# Designing a minibinder against a Bacteroidales GAF domain

The surface covered on this target, a GAF domain-containing protein from Bacteroidales, consists mainly of two helices, with a neighbouring strand and loops. Nonpolar side chains lie along the helices amid polar and charged ones.

Target sequence: MESKSQKYNCMLKQAVALMEGENNLVSVLSNISALLHDSFPENFWWAGFYFVKNDELILGPFQGPVACTHIKIGRGVCGTAWKEKRTILVADVEQFPGHIACSTLSRSEIVVPVYVADKVWGVIDIDSTQRSAFDGKDQAGLESLAVVLSEKIKSIPNF

Starting binder, 92 residues: GATAAERKALASPEAYRAALGSKKLIIDYVREIVKAYDLKGMTDKRAKKIALKFYEMMRPRRDRISEASVEALLRVLFVYSGVDDFDAALRR

The two are predicted to dock like this:
């Protein structure tokens, strides 16, 4: 059985391979969402993306139950990560001021912004049905994915 | 090459936070990591790109750099260098 750190290493290697040669961003994000879920099926109950469009975060590709389609800046964990331009790690979503309950089963959440050209392009959003499911190793792994994804997005002509 | 103590001091939140002071500092910092960990699969062009991307991402929250932040940087550098066993590479 691999350590969490080694699972993230394997996940990142697979993500790089999945992105290589693919220029359809929806396809890239769809496959990365599946990879996130498949790498951590117990804790990554919902795994996916929101991206900035028209001054909102808009739901992108994901794995998991139906979700909110639009999130305002500063609202919920995703909107806070966008506004504050940092990873937000929430041990208990019921204690997070301004939490948006898109699903009543979510108990903990980690949201990592993805930057392109010095702006937040979007976020990686991971929800678990377990409280305190995410820690510093998840932050490290998902931030490494955000960098690799940012480079891929930048390389795609006219996304 | 670099000792384990030298690598640990280099791969620390304190060193990383200091390196985020400018684009030049973060590029030099990543180059030092590449040398200290003997990342033979890493080109200087790629190291510079990675350094600048982490600068873009982490500079707004430089005061919040943590062990997780350092680990994220090392993971990207190790993966692009062809390192298969992250934990083993850290302990070299």
């Amino acid at each position: 059985m691999e350590s969490k750190s080694q699972k993230y290493n394997c996940m990142l290697k697979q993500a790089v391979a999945l992105m290589e040669g693919e220029n359809n961003l929806v396809s890239v994000l769809s496959n990365i969402s599946a990879l996130l879920h498949d790498s951590f099926p117990e804790n990554f109950w919902w795994a996916g993306f929101y991206f900035v469009k028209n001054d909102e975060l808009i739901l992108g590709p994901f794995q998991g139950p139906v979700a909110c389609t639009h999130i305002k800046i500063g609202r919920g964990v995703c909107g806070t990560a966008w506004k504050e331009k940092r990873t937000i790690l929430v041990a208990d979503v019921e204690q997070f001021p301004g939490h948006i309950a898109c699903s009543t089963l979510s108990r903990s959440e980690i949201v990592v912004p993805v930057y392109v050209a010095d702006k937040v392009w979007g976020v990686i959003d991971i929800d678990s049905t377990q409280r305190s499911a995410f820690d510093g190793k998840d932050q490290a792994g998902l931030e490494s994915l955000a960098v690799v994804l940012s480079e891929k997005i930048k390389s795609i002509p006219n996304f | 090459g670099a000792t384990a103590a030298e690598r640990k001091a280099l791969a620390s939140p304190e060193a990383y936070r200091a390196a985020l002071g400018s684009k030049k500092l973060i590029i030099d910092y990543v180059r030092e990591i590449v040398k200290a960990y003997d990342l033979k699969g890493m080109t200087d062009k790629r190291a510079k790109k990675i350094a600048l991307k982490f600068y873009e991402m982490m500079r707004p929250r430089r005061d919040r750099i943590s062990e997780a932040s350092v680990e994220a940087l090392l993971r990207v550098l190790f993966v692009y260098s062809g390192v298969d066993d992250f934990d083993a590479a850290l302990r070299r």

All structures and binding effects here are computed rather than measured, and may be mistaken. Each mutation alters the binder, and each mutant is compared with its parent, the best design up to that point.

## p.Phe54Met, p.Glu56Met and p.Arg75Ala

Phe54 rests on target Val147, and Glu56 on target Ala117 and Asp118. Arg75 hydrogen-bonds to target Ser5 and lies against Tyr8, Leu12 and Ser144. After these mutations, the binder is predicted to hold on far more loosely than the parent. No reliable pose emerges, and the three effects cannot be separated.

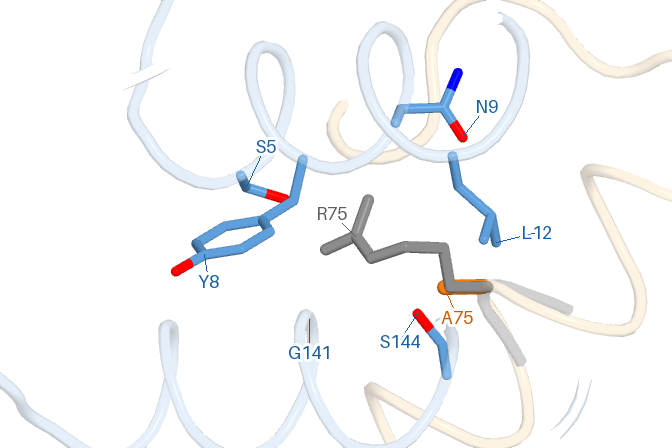
p.Arg75Ala, overlaid on the parent's pose near Ser5, Tyr8 and Leu12, with the old side chain gray, the new one orange and target residues blue. Dashes in these pictures mark polar contacts in a single prediction; the text goes by what most predictions agree on, which may be fewer bonds.

## p.Phe54Trp

Phe54 sets its ring against target Val147. With tryptophan, the modelled binder appears to bind less tightly. The Val147 contact survives and polar contacts form elsewhere, but binder Lys53 loses Val147 and its hydrogen bond to target Ser150. The larger ring may disturb a fit that suits phenylalanine.

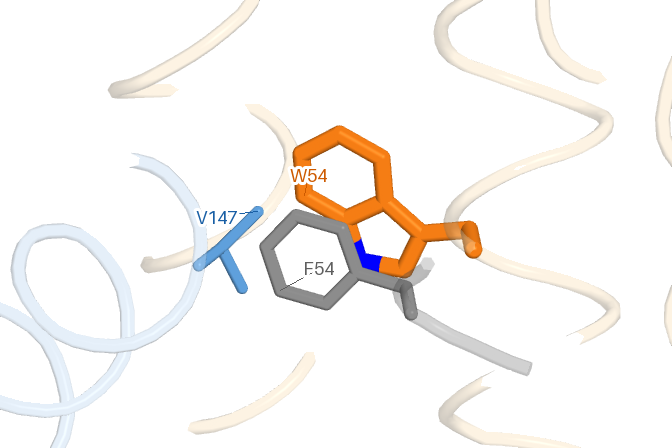
p.Phe54Trp beside target Val147.

## p.Asp87Tyr

Asp87 hydrogen-bonds to target Ser3 and Ser5. The predicted outcome for target engagement is a large loss. Tyrosine leans on target Gln6 and makes neither bond, suggesting that a short carboxylate better matches these serine hydroxyls.

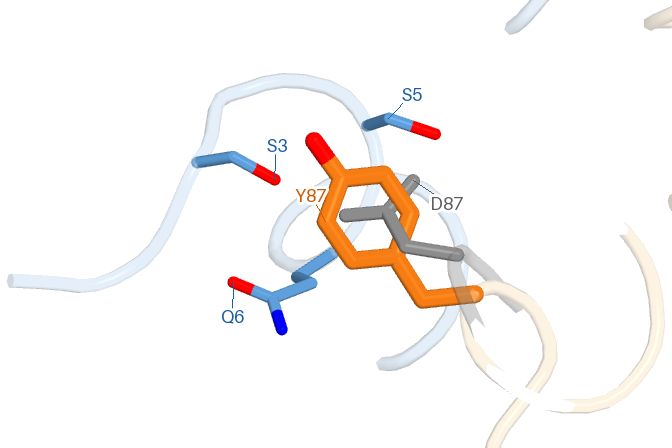
p.Asp87Tyr with target Ser3, Ser5 and Gln6.

## p.Lys49Arg, p.Phe54Thr and p.Phe86Val

Lys49 grazes target Glu151, Phe54 covers target Val147, and Phe86 lies on target Asn9 while its backbone bonds to Gln6. As a result of these mutations, much predicted affinity is lost. The binder has no dependable placement. Removing two aromatic rings could cost packing, but no mutation is isolated.

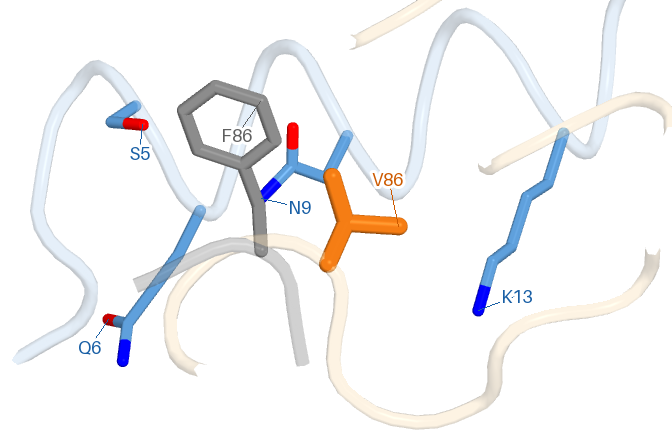
p.Phe86Val near target Ser5, Gln6 and Asn9.

## p.Val79Ala

Val79, in binder helix 5, sits against target Leu12 and Lys13. The alanine variant is predicted to bind far worse, and its position on the target is uncertain. Valine's branches probably fill nonpolar space that a lone methyl cannot reach.

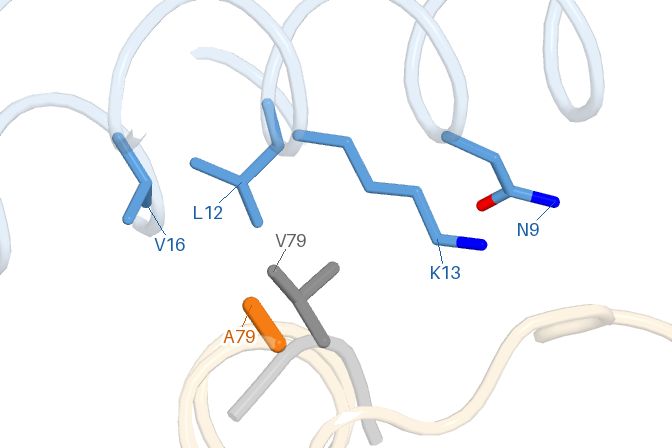
p.Val79Ala near target Leu12 and Lys13.

## p.Arg61Phe

Arg61, in a binder loop, lies against target Arg86. After p.Arg61Phe, the computed hold is much looser than the parent's. The ring touches target Lys85, Arg86 and Tyr115, so the contacts alone do not explain the loss. A bulky hydrophobe may suit this polar spot poorly.

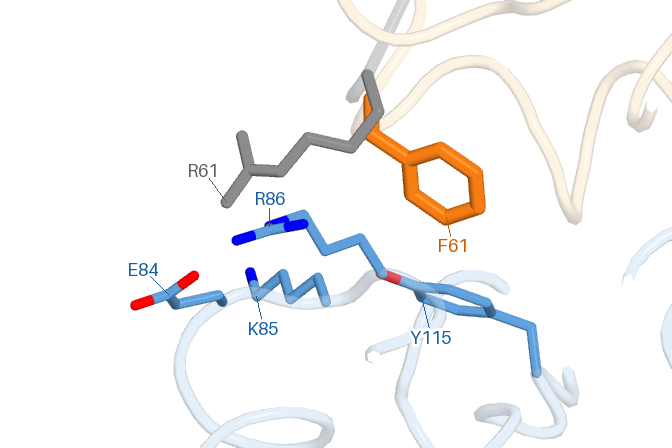
p.Arg61Phe with target Lys85, Arg86 and Tyr115.

## p.Arg64Phe

Arg64 also meets target Arg86, placing positive charges together. With phenylalanine, the binder appears to bind more tightly in the model, and this mutant becomes the parent. The ring stays against Arg86 without repelling it, and aromatic faces can pair well with guanidinium groups. That may help, although other contacts shift too, including a new backbone bond from binder Val83 to target Lys13.

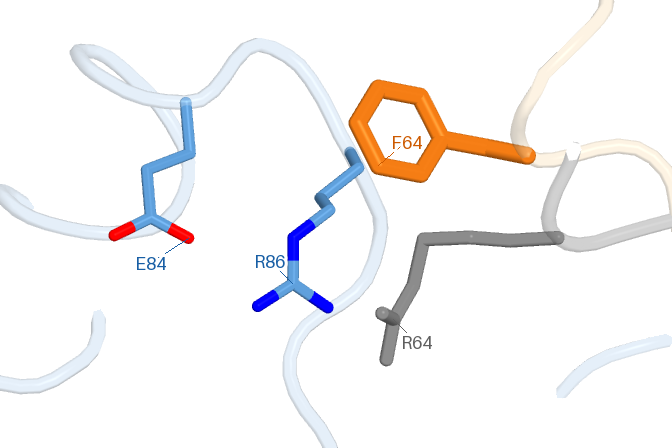
p.Arg64Phe near target Glu84 and Arg86.

## p.Pro60Trp, p.Phe64Tyr and p.Val83Ala

Pro60 brushes target Asp118, Phe64 rests on target Arg86, and Val83 has its backbone bond to target Lys13. The computed outcome for engagement is a loss. Tyr64 keeps Arg86, but Trp60 finds no stable partner and Ala83 only skims Lys13. Any of the three could be responsible.

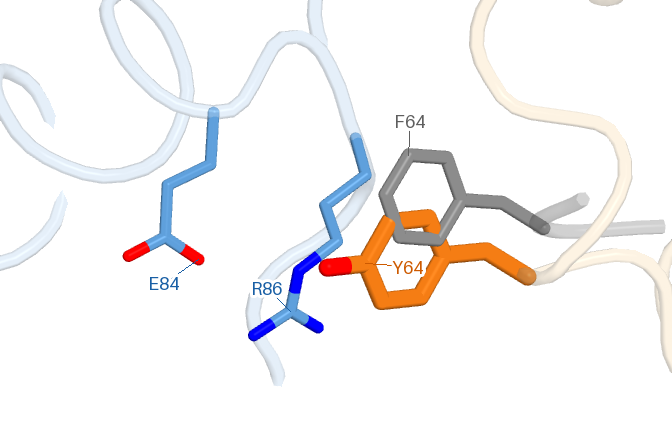
p.Phe64Tyr near target Glu84 and Arg86.

## p.Arg61Ser

In this parent, Arg61 hydrogen-bonds to target Tyr115 and the backbone of Lys85. As a result of p.Arg61Ser, predicted affinity is gained, and the mutation is kept. Serine touches target Arg86, while binder Lys53 bonds to target Ser150 and Glu151. A neutral polar residue plausibly suits this positive loop better than arginine or phenylalanine.

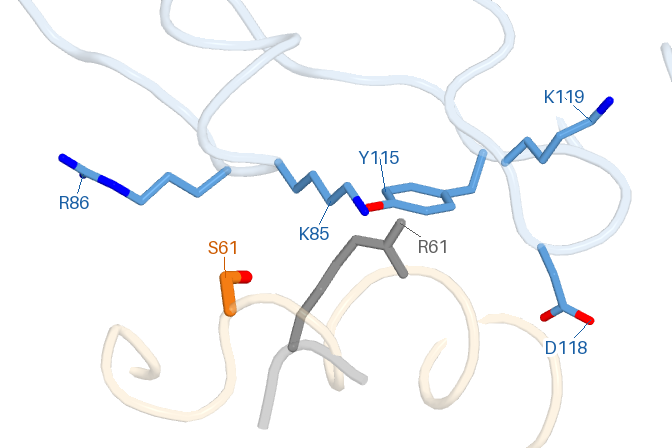
p.Arg61Ser with target Lys85, Arg86 and Tyr115.

## p.Met57Leu

Met57, in binder helix 4, contacts target Tyr115 and Val147. The leucine variant is expected to bind far worse. Both contacts persist, leaving the cause unclear. Flexible, unbranched methionine may fit between them more comfortably.

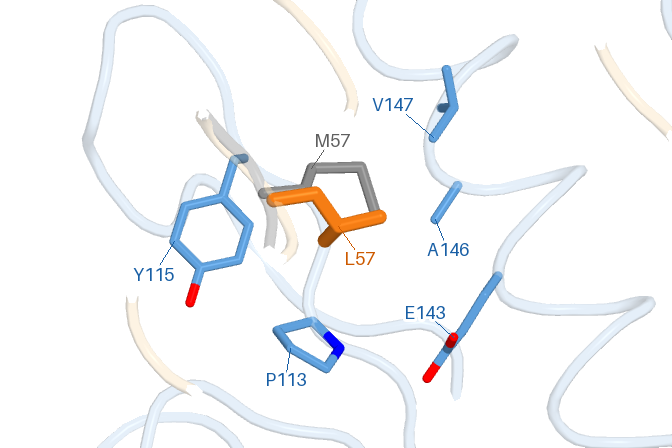
p.Met57Leu with target Tyr115 and Val147.

## p.Lys24Glu, p.Met57Leu and p.Asp87Glu

Lys24 has no lasting target contact, Met57 touches target Tyr115 and Val147, and Asp87 bonds to target Ser3 and Ser5. After these mutations, the modelled grip is far looser than the parent's. Glu24 also lacks a partner, Leu57 adds target Ser150, and Glu87 keeps Ser5 but loses Ser3. Leucine alone already causes a large loss, so the other mutations cannot be judged.

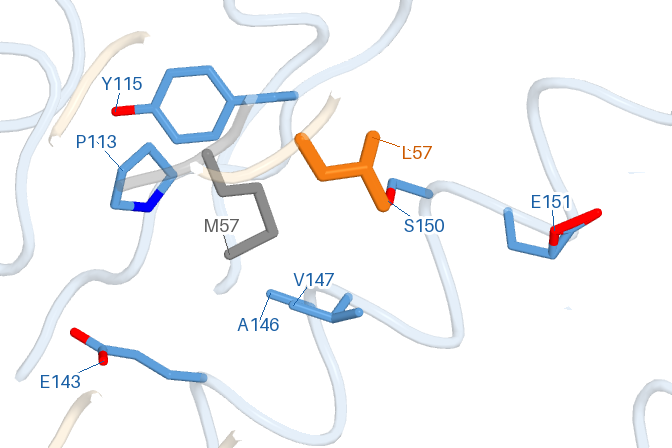
p.Met57Leu with target Tyr115, Val147 and Ser150.

## p.Phe86Gln

Phe86 covers target Asn9, with a backbone bond to target Gln6. With glutamine, the binder appears less tightly bound in the prediction. Gln86 keeps no consistent contact, so the ring probably helps seat this stretch of backbone.

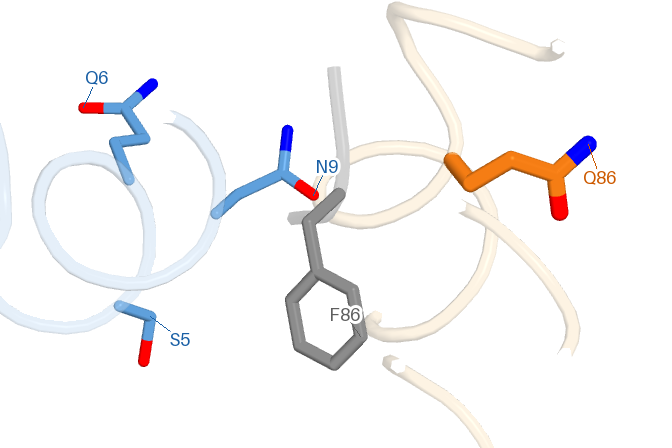
p.Phe86Gln near target Gln6 and Asn9.

## p.Lys53Ala

Lys53 touches target Val147, hydrogen-bonds to Ser150 and forms a salt bridge with Glu151. The predicted outcome for engagement is essentially no change, and the parent stays. Alanine only touches Glu151, while binder Glu56 gains a salt bridge with target Lys154. That may compensate, or the lysine's bonds may be worth little in competition with water.

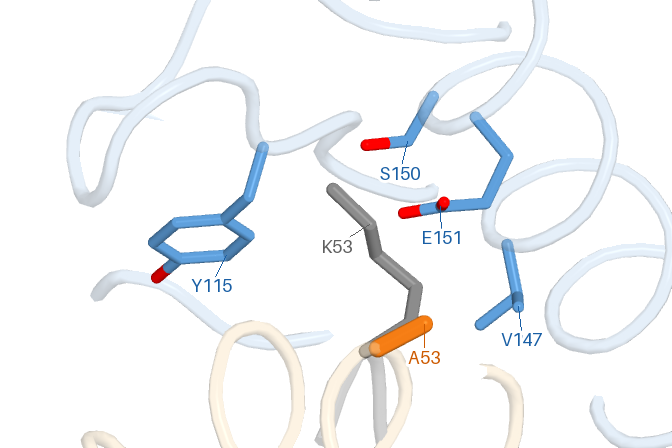
p.Lys53Ala with target Val147, Ser150 and Glu151.

## p.Met58His, p.Ser61Gln and p.Arg75Gly

Met58 scarcely reaches target Glu143, and Ser61 touches target Arg86. Arg75 bonds to target Ser5 and lies along Tyr8, Asn9, Leu12 and Ser144. As a result of these mutations, computed affinity is gained, and all three are carried forward.

His58 hydrogen-bonds to Glu143, and Gln61 to the backbone of target Thr87. Gly75 makes little contact, but binder Glu71 now bonds to Ser5 and binder Val76 reaches target Val148. The new bonds may outweigh what arginine offered, though no single mutation can take the credit.

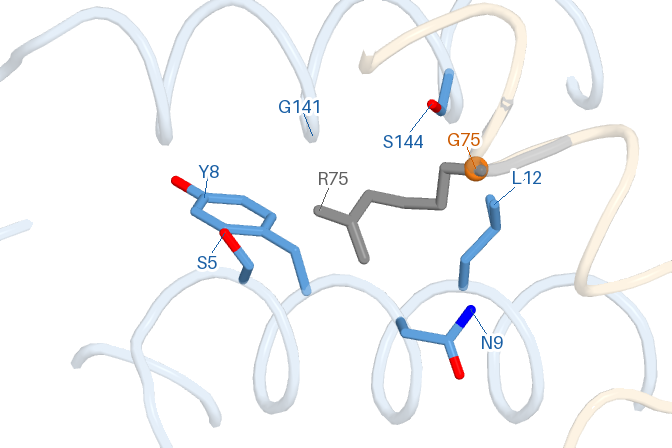
p.Arg75Gly near target Ser5, Asn9, Leu12 and Ser144.

## p.Glu56Arg

Glu56 touches target Tyr115 and bonds to the backbone of Ala117 and Asp118, close to the latter's negative charge. The arginine variant is predicted to bind about as well and is not adopted. It trades the backbone bonds for a salt bridge with Asp118, perhaps an even exchange.

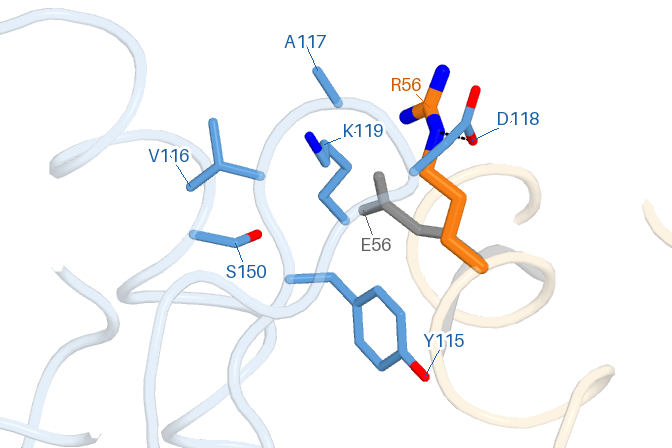
p.Glu56Arg with target Tyr115, Ala117 and Asp118.

## p.Gln61Pro, p.Ala68Leu and p.Tyr80Phe

Gln61 meets target Arg86 and Thr87, Ala68 lies on target Gly136 and Gln139, and Tyr80 on target Val16. After these mutations, the predicted hold is far looser than the parent's. The pose moves: Pro61 disengages, Leu68 touches Gly136 and Lys137, and Phe80 turns to target Val148 and Glu151. Crowding by leucine or loop strain from proline could contribute.

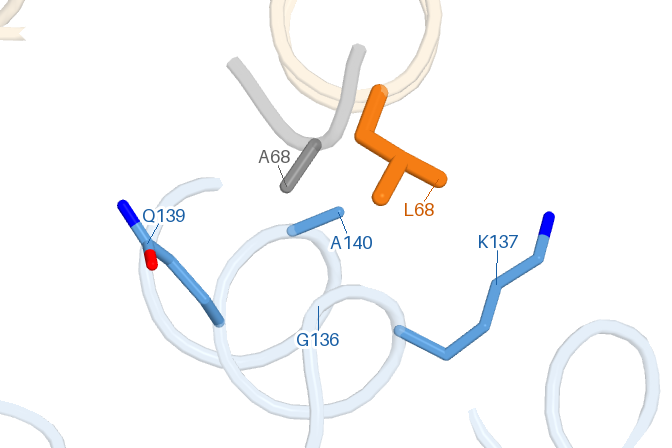
p.Ala68Leu with target Gly136, Lys137 and Gln139.

## p.Glu56Asp, p.Phe64Arg and p.Ala68Ser

Glu56 bonds to the target backbone at Ala117 and Asp118, Phe64 rests on target Arg86, and Ala68 on target Gly136 and Gln139. With these mutations, the modelled binder appears to bind about as tightly, so the parent stands. Asp56 loses the backbone bonds, Arg64 restores the like-charge pairing, and Ser68 bonds to the Gly136 backbone. Gains and losses may cancel, or the ring may matter less in this background.

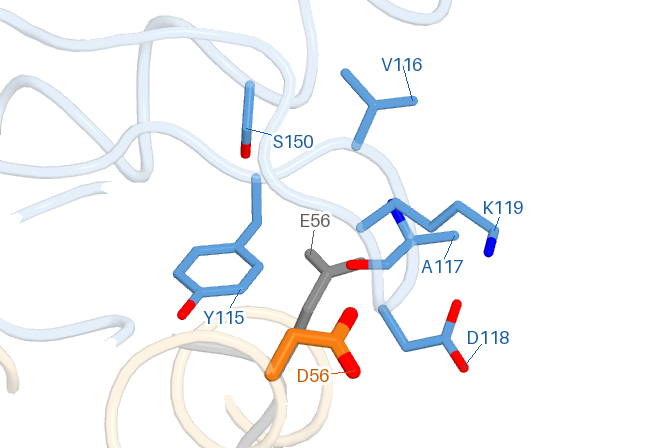
p.Glu56Asp with target Tyr115, Ala117 and Asp118.

## The resulting design

The best design carries p.Met58His, p.Arg61Gln, p.Arg64Phe and p.Arg75Gly. It has a confidently modelled interface and is predicted to bind far better than the starting binder.

Final sequence: GATAAERKALASPEAYRAALGSKKLIIDYVREIVKAYDLKGMTDKRAKKIALKFYEMHRPQRDFISEASVEALLGVLFVYSGVDDFDAALRR

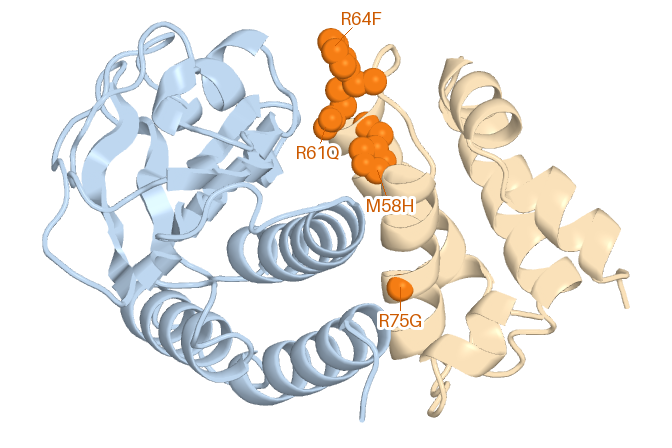
The final complex, with the target pale blue, the binder pale orange and side chains differing from the start as orange spheres.

## What this target wants from a binder

The predictions favor closely fitted nonpolar side chains: binder Phe54 on target Val147, Met57 against target Tyr115 and Val147, Val79 on target Leu12 and Lys13, and Phe86 on target Asn9. Binder Asp87 suits the serines at the target's amino end.

Beside target Arg86, they favor a neutral polar residue at binder position 61 and, less firmly, phenylalanine at 64. Binder His58 facing target Glu143 and a small residue at 68 are supported only by combined mutants. Binder positions 53 and 56 tolerate change, and Arg75 appears dispensable alongside His58 and Gln61.

The substitutions to avoid, on these predictions, are tryptophan at 54, leucine at 57, phenylalanine at 61, alanine at 79, glutamine at 86 and tyrosine at 87.